# Minibinder mutations at a Photobacterium OB fold protein

The target is the replication protein A 70 kDa DNA-binding subunit B/D first OB fold domain-containing protein from Photobacterium, possibly a single domain of it.

Target sequence: MSLKILKLITASLITLAVSGSALANTVTDTNTVTKHHFELGAYDADNNGIPDEADALIETKFGSNPTQKAAAQKYIRSLMAQKLAIKNLARDLGHMNIDVETETNDLTGVDADNNGIRDDIDALIKEKYSDTLNHKLATEQFARITQYQLSVTNYDRATTEKFRIELMDSTHCIFSVFEQVGSMPDAIEHLTLNSRARRAKAWKMSRALSGSVTQLPTKNTCYFLN

Starting binder: MEEEEKFLIFALIFALEKIKKKFKNKEELEKLLKELKEDGEFKIYIINGHLFVYNPEKKRAYMVFVPPEILEEAEKKFIEEKLS

Folding the sequences together gives this model.
Amino acid sequence: MSLKILKLITASLITLAVSGSALANTVTDTNTVTKHHFELGAYDADNNGIPDEADALIETKFGSNPTQKAAAQKYIRSLMAQKLAIKNLARDLGHMNIDVETETNDLTGVDADNNGIRDDIDALIKEKYSDTLNHKLATEQFARITQYQLSVTNYDRATTEKFRIELMDSTHCIFSVFEQVGSMPDAIEHLTLNSRARRAKAWKMSRALSGSVTQLPTKNTCYFLN
Amino acid sequence: MEEEEKFLIFALIFALEKIKKKFKNKEELEKLLKELKEDGEFKIYIINGHLFVYNPEKKRAYMVFVPPEILEEAEKKFIEEKLS
């Protein structure tokens, strides 16, 4: 395999890694400020889930290499699917009459029962991710660690190691409990980090975790089963 | 596994080899790289901006926290390439 091809795919994979962080911004703010050829609902003549401008770019840059072309197409479909999932989340919240907190006097927001989960996110979990008790508890474990990063005031080793381990455990837990997690992790992240201040706070944790790898222990990662 | 998925795993191995000196715990990264090369059944997910690399059958998983300067650089390059 050519080294050029690997470098291009490396850039694409790093871009895929960043998509989740970029998705933490509200879709509304991003869509109202900048419009690019990858916009949701952009014209897609062949209905392949890729806007025509993106198809043309992929053909220009990768058209002579079927493997690179297929990888680039898969990336763009994933990006469009993420945008669609966030649009559907906004619709679903409206149908469920969930008022999402938009003021951020306190980054952690309103948590009336002190369970580590903002009340509007609790409501979403009850309405959409609670068809079994295990589904509810696994989603709450994931939501709790996602919100925990907003409460951190110092980034010492004990704090960052707690987040690193518990994010891994909670992620494995939802993947072991749900047949398919679908858009649930993206939805929880999007709502938890629904302001510029909240996203900036989460970015501080990402900087503190910089350059680390966590391996899953062999024990049960769903804490409610222990 | 589809050829596109195998190609993405190979690209991940290549990317991690190129940046491995920027990692704090290189021993764990080397273990991940070895397992990826030996087992093509891992899948890649993005969770809270981090890489989740998972084989449910073997109950083997890794979370990779990519250095944030690389994430910032990749975002800039992606935007610049789309605009050029």

All structures and binding outcomes here are predictions from modeled interfaces, and none is measured.

## Strands 1 and 3 and nearby helices

The mutant carrying I47F and A61D is predicted to destabilize the complex greatly relative to the starting binder, the initial reference. In the reference, binder I47 packs against target F142 and T171, while binder A61 lies against target L216 and pairs with its backbone. The mutant has no reliable pose. A bulkier ring or a partly buried charge could each be responsible.

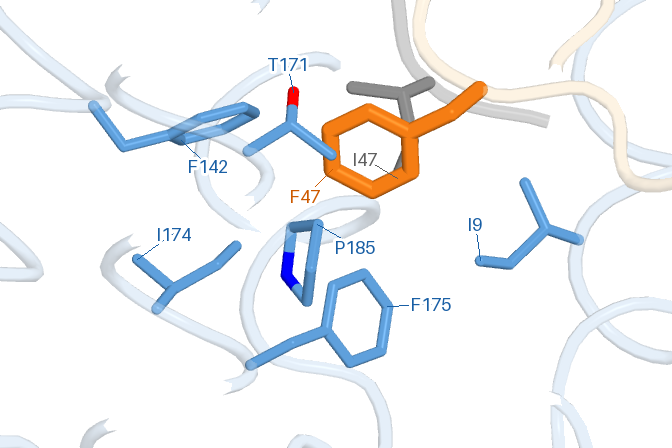
Binder I47F near target F142, T171, F175 and P185, with the old side chain gray, the new one orange and target residues blue. The close-ups each come from a single predicted structure, whose polar contacts are dashed; a bond that most other predictions lack is treated as absent in the text.

Combining A15N with A61V is also predicted to destabilize the complex strongly, and no dependable pose emerges. Binder A15, in helix 1, has no persistent target contact to lose. Valine keeps position 61 nonpolar but may be too wide beside target L216, although asparagine could instead disturb the binder's helix.

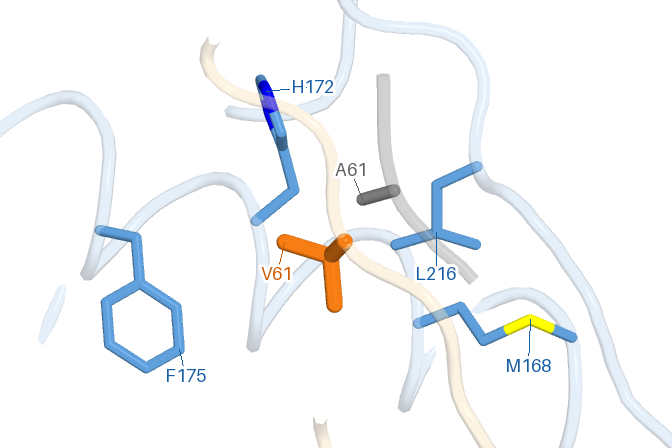
Binder A61V near target M168, H172, F175 and L216.

Together, R60K and P68K are predicted to stabilize the complex. Binder position 60, in strand 3, only grazes the target, at Q215 before and L216 after. At the start of helix 3, P68 packs against target W203, S206 and R207. K68 keeps W203 and R207 and adds a backbone hydrogen bond to target S210, while the pose shifts and binder F78 leaves target Y75. Replacing proline frees a backbone NH, which may explain the gain, but neither mutation is tested alone. Both enter the reference.

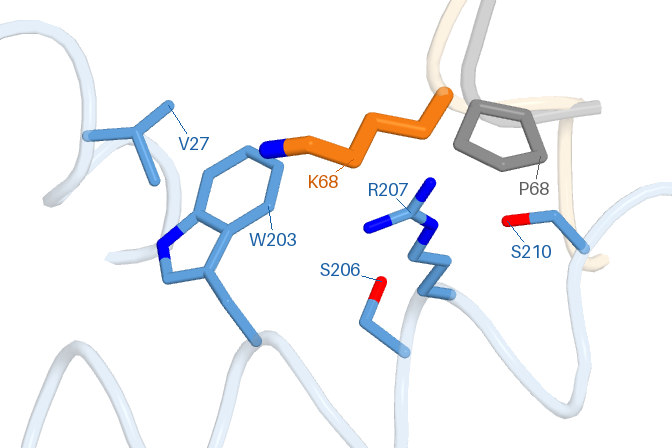
Binder P68K near target W203, S206, R207 and S210.

## Around the target strand and the M168 helix

A large predicted destabilization follows from F23L with Y62D. In the reference, binder loop residue F23 covers target G211, S212 and V213, and binder Y62, in strand 3, rests on target V213 and Q215. The mutant cannot be placed with confidence. It removes both rings from around V213, and aspartate is also poorly suited to a β-strand.

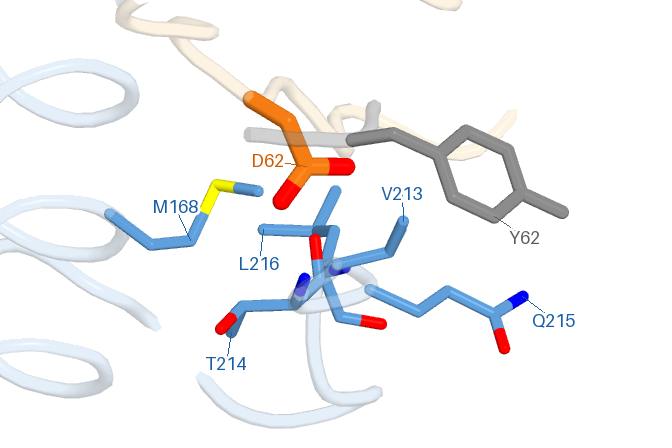
Binder Y62D, laid onto the earlier design's pose, near target V213, T214, Q215 and L216.

The L29K and F65H mutant is predicted to destabilize the complex severely. Binder L29, in helix 2, normally contacts target V213. Binder F65, in strand 3, packs against target R164, L209 and S212 and forms backbone hydrogen bonds with G211 and S212. No convincing pose remains, plausibly because both mutations put polar groups where nonpolar side chains had packed.

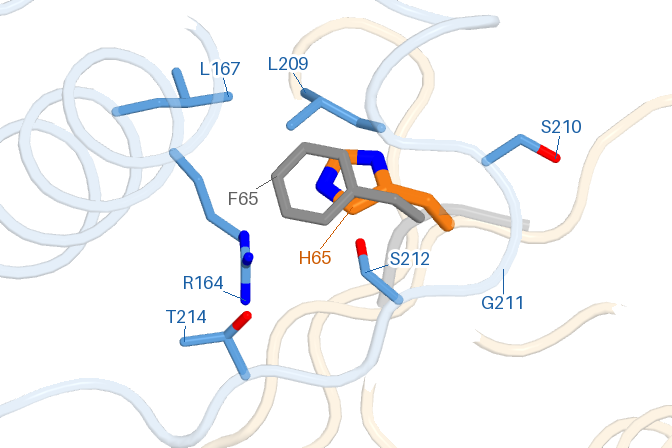
Binder F65H near target R164, L167, L209, G211 and S212.

With F52E and F65K, the predicted complex is again much less stable. Binder F52 extends from strand 2 onto target M168, T171, H172 and F175, while F65 sits by target L209 at the paired strands. The mutant's position is unresolved. Charged side chains are costly to remove from water and probably replace these rings poorly.

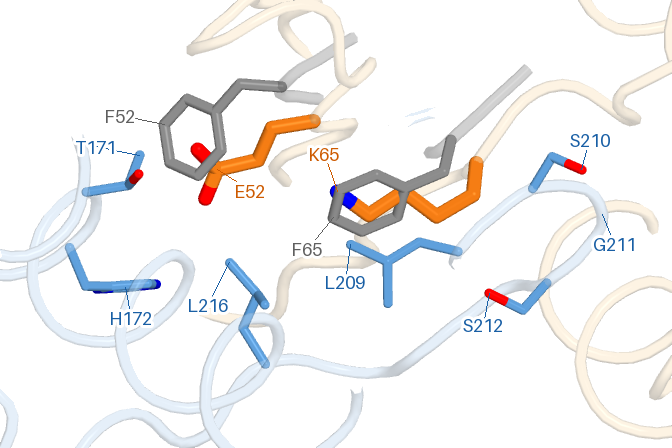
Binder F65K and F52E near target T171, H172, L209, S212 and L216.

M63L with E81Q is predicted to destabilize the complex markedly. Binder M63, in strand 3, contacts target L167, M168 and T171. L63 retains L167, M168 and the backbone bond to target T214, but loses T171. Position 81, in helix 3, has no steady contact in either form. The pose shifts, and binder E72 gains a salt bridge to target R207. Branched leucine may fit less well than flexible methionine, although so small a contact change does not fully explain the loss.

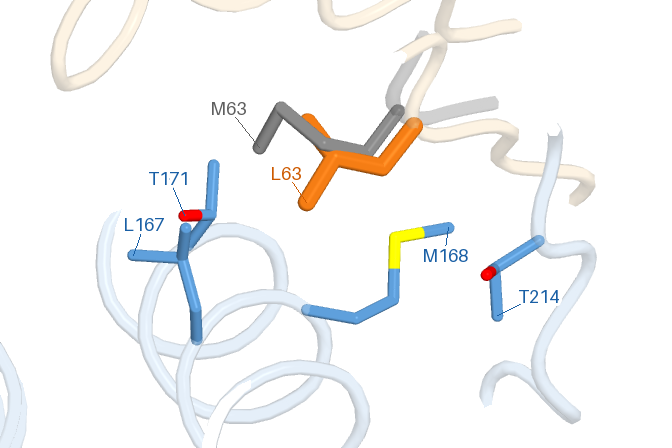
Binder M63L near target L167, M168, T171 and T214.

## The binder helices and the loop at position 23

Predicted stability is essentially unchanged by A11N and F78T. Binder position 11, in helix 1, brushes target L13 as alanine and target L23 as asparagine. Position 78, in helix 3, makes no lasting contact before or after. Both appear peripheral in this reference, which may explain the tolerance despite a shifted pose. Neither mutation is retained.

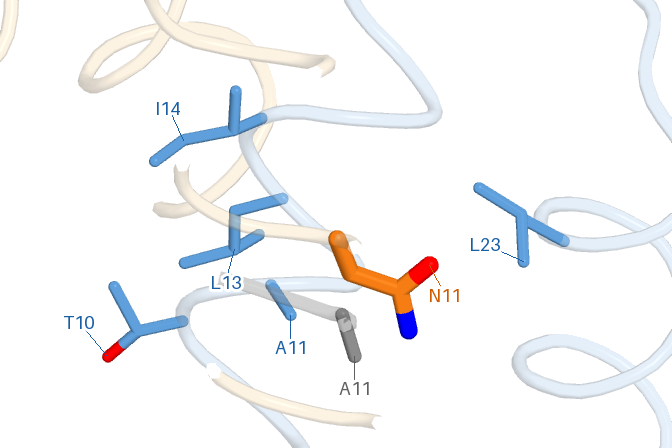
Binder A11N near target T10, L13, I14 and L23.

The pair E28F and L51I is predicted to stabilize the complex. In binder helix 2, E28 touches target V213, whereas F28 spans V213 and Q215. Position 51, in strand 2, has no steady target contact with either side chain. As the pose shifts, binder E72 forms a salt bridge with target R207, and binder K31 loses its hydrogen bond to target Q215. A ring plausibly covers the exposed valine better than a carboxylate does, but L51I may contribute indirectly. Both mutations join the reference.

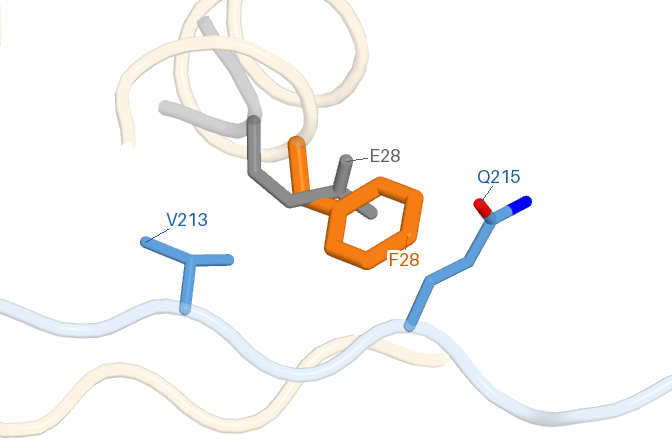
Binder E28F near target V213 and Q215.

K24A with L29I is predicted to destabilize the complex substantially. Binder loop residue K24 hydrogen-bonds to the backbones of target A208 and G211, and binder L29 packs on target V213. Neither replacement holds a steady contact. In the altered pose, binder F7 and L8 leave target T67, A71 and K74, and new contacts, including binder H50 with target S206, do not compensate. The loop and helix 2 may therefore help orient the whole binder.

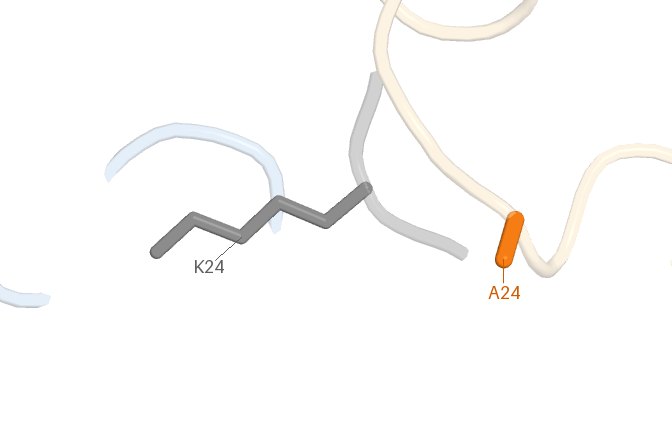
Binder K24A, with the old binder laid onto the new pose and no target residue close enough to draw.

F7D combined with E75H produces a large predicted destabilization. Binder F7, in helix 1, packs against target T67 and A71, contacts that D7 does not keep. In helix 3, H75 preserves the packing of E75 against target W203 and adds a hydrogen bond to it. The binder also moves, and its F65 loses target L167. Removal of the nonpolar ring at position 7 is the likelier cause, though it is not isolated.

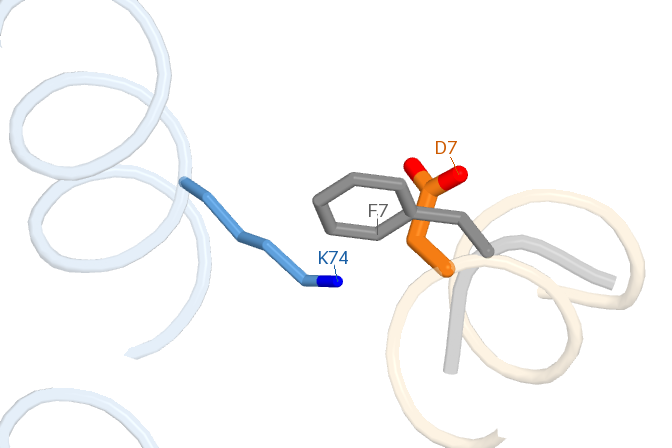
Binder F7D near target K74, with the old binder laid onto the new pose.

The mutant with A11T and F23H is predicted to destabilize the complex sharply. In this reference, binder A11 packs against target I14, and F23 covers target G211 through V213. Neither T11 nor H23 maintains a contact, and the rearranged binder loses the packing of F7 and L8. Histidine may be too small and polar to stand in for F23, although threonine could also disturb helix 1.

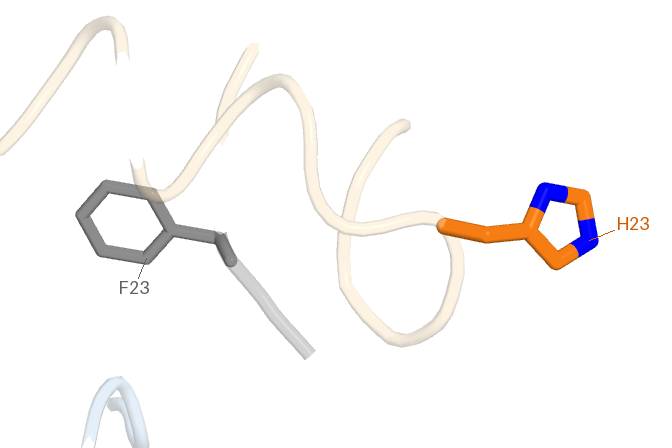
Binder F23H, with the old binder laid onto the new pose and no target residue near enough to show.

Introducing F23W and I46F is predicted to destabilize the complex considerably. Binder W23 only skims target G211, where F23 also reached S212 and V213. In strand 1, F46 loses the contact of I46 with target T10. The pose changes, with binder K68 meeting target W203 but F7 and L8 again detaching. Smaller, more polar and larger residues at position 23 all accompany large losses, suggesting a close fit for phenylalanine, though each comes with a second mutation.

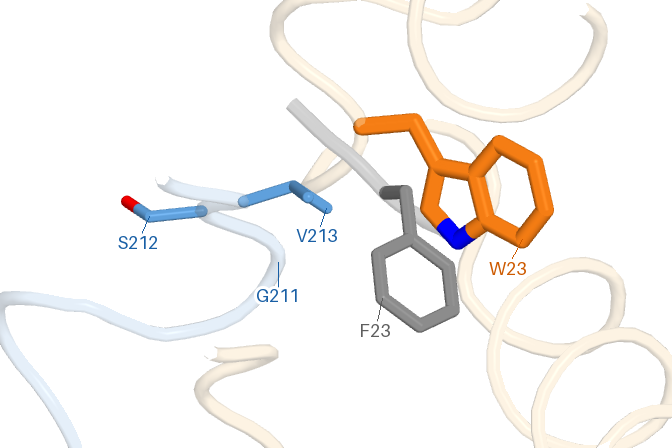
Binder F23W near target G211, S212 and V213.

## Helices 1 and 3 and position 61

E4Y and A74E are predicted neither to stabilize nor to destabilize the complex appreciably. Early in binder helix 1, E4 contacts target A70, whereas Y4 packs against target A71 and K74. In binder helix 3, A74 touches target I9, but E74 does not. The gain and loss may cancel, or both sites may matter little. The reference stays the same.

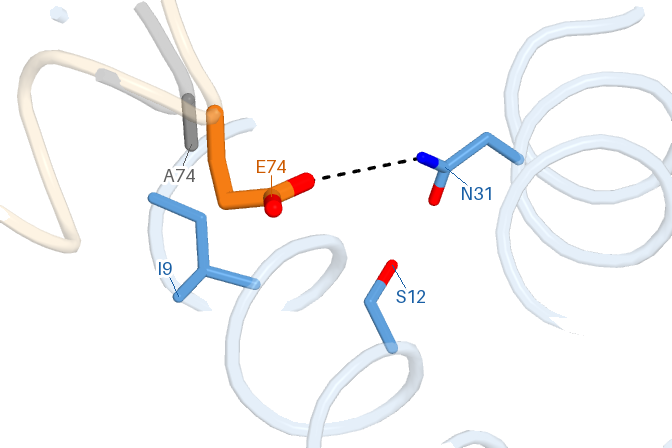
Binder A74E near target I9, S12 and N31.

For F14W with A61L, the prediction is a strongly destabilized complex. In the reference, binder F14 in helix 1 packs on target V18, and binder A61 fits against target M168 and L216 while pairing with the L216 backbone. Both mutations add bulk, and no reliable pose results. Aspartate, valine and leucine at position 61 all accompany this outcome, consistent with room for only a small side chain, although the partner mutations may contribute.

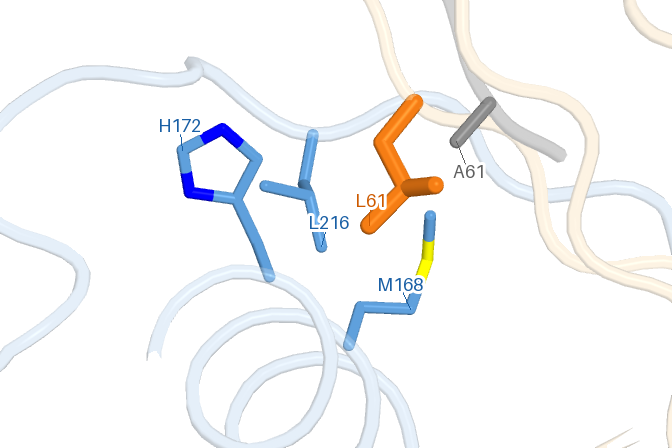
Binder A61L near target M168, H172 and L216.

## The overall interface

The best design carries E28F, L51I, R60K and P68K. Its interface is modeled with confidence, and its complex is predicted to be far more stable than that of the starting binder.

Final binder: MEEEEKFLIFALIFALEKIKKKFKNKEFLEKLLKELKEDGEFKIYIINGHIFVYNPEKKKAYMVFVPKEILEEAEKKFIEEKLS

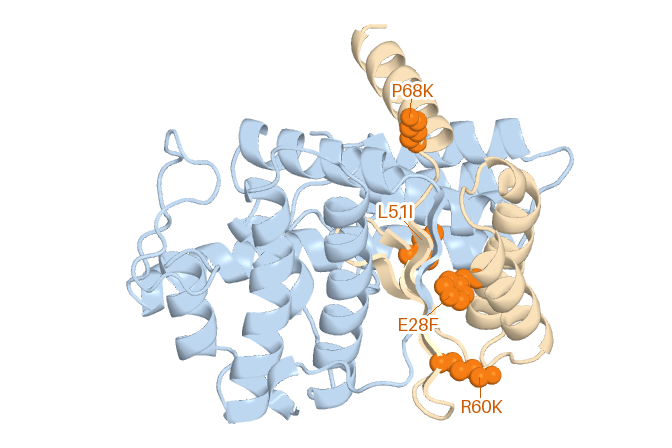
The final complex, with the target pale blue, the binder pale orange and side chains that differ from the start shown as orange spheres.

The predictions favor a binder strand that pairs with the backbone of target G211 to L216, with close nonpolar packing on both faces. Because mutations come in pairs, the preferences at individual positions are inferences. On one face, binder I47, F52, M63 and F65 cover the target helix bearing L167, M168, T171 and F175, and position 61 appears to need a residue as small as alanine. On the other, binder F23, F28, L29 and Y62 surround target V213, where aromatic and aliphatic side chains are favored.

Around this core, the models favor binder K24 bonding to the target backbone, a non-proline residue at position 68 bonding to target S210, and a nonpolar ring at position 7 against target T67 and A71. Binder positions 4, 74 and 78 appear more tolerant. The predictions argue against charged or polar replacements in the core, added bulk at position 61, and assuming that similar residues are interchangeable at positions 23, 29 and 63.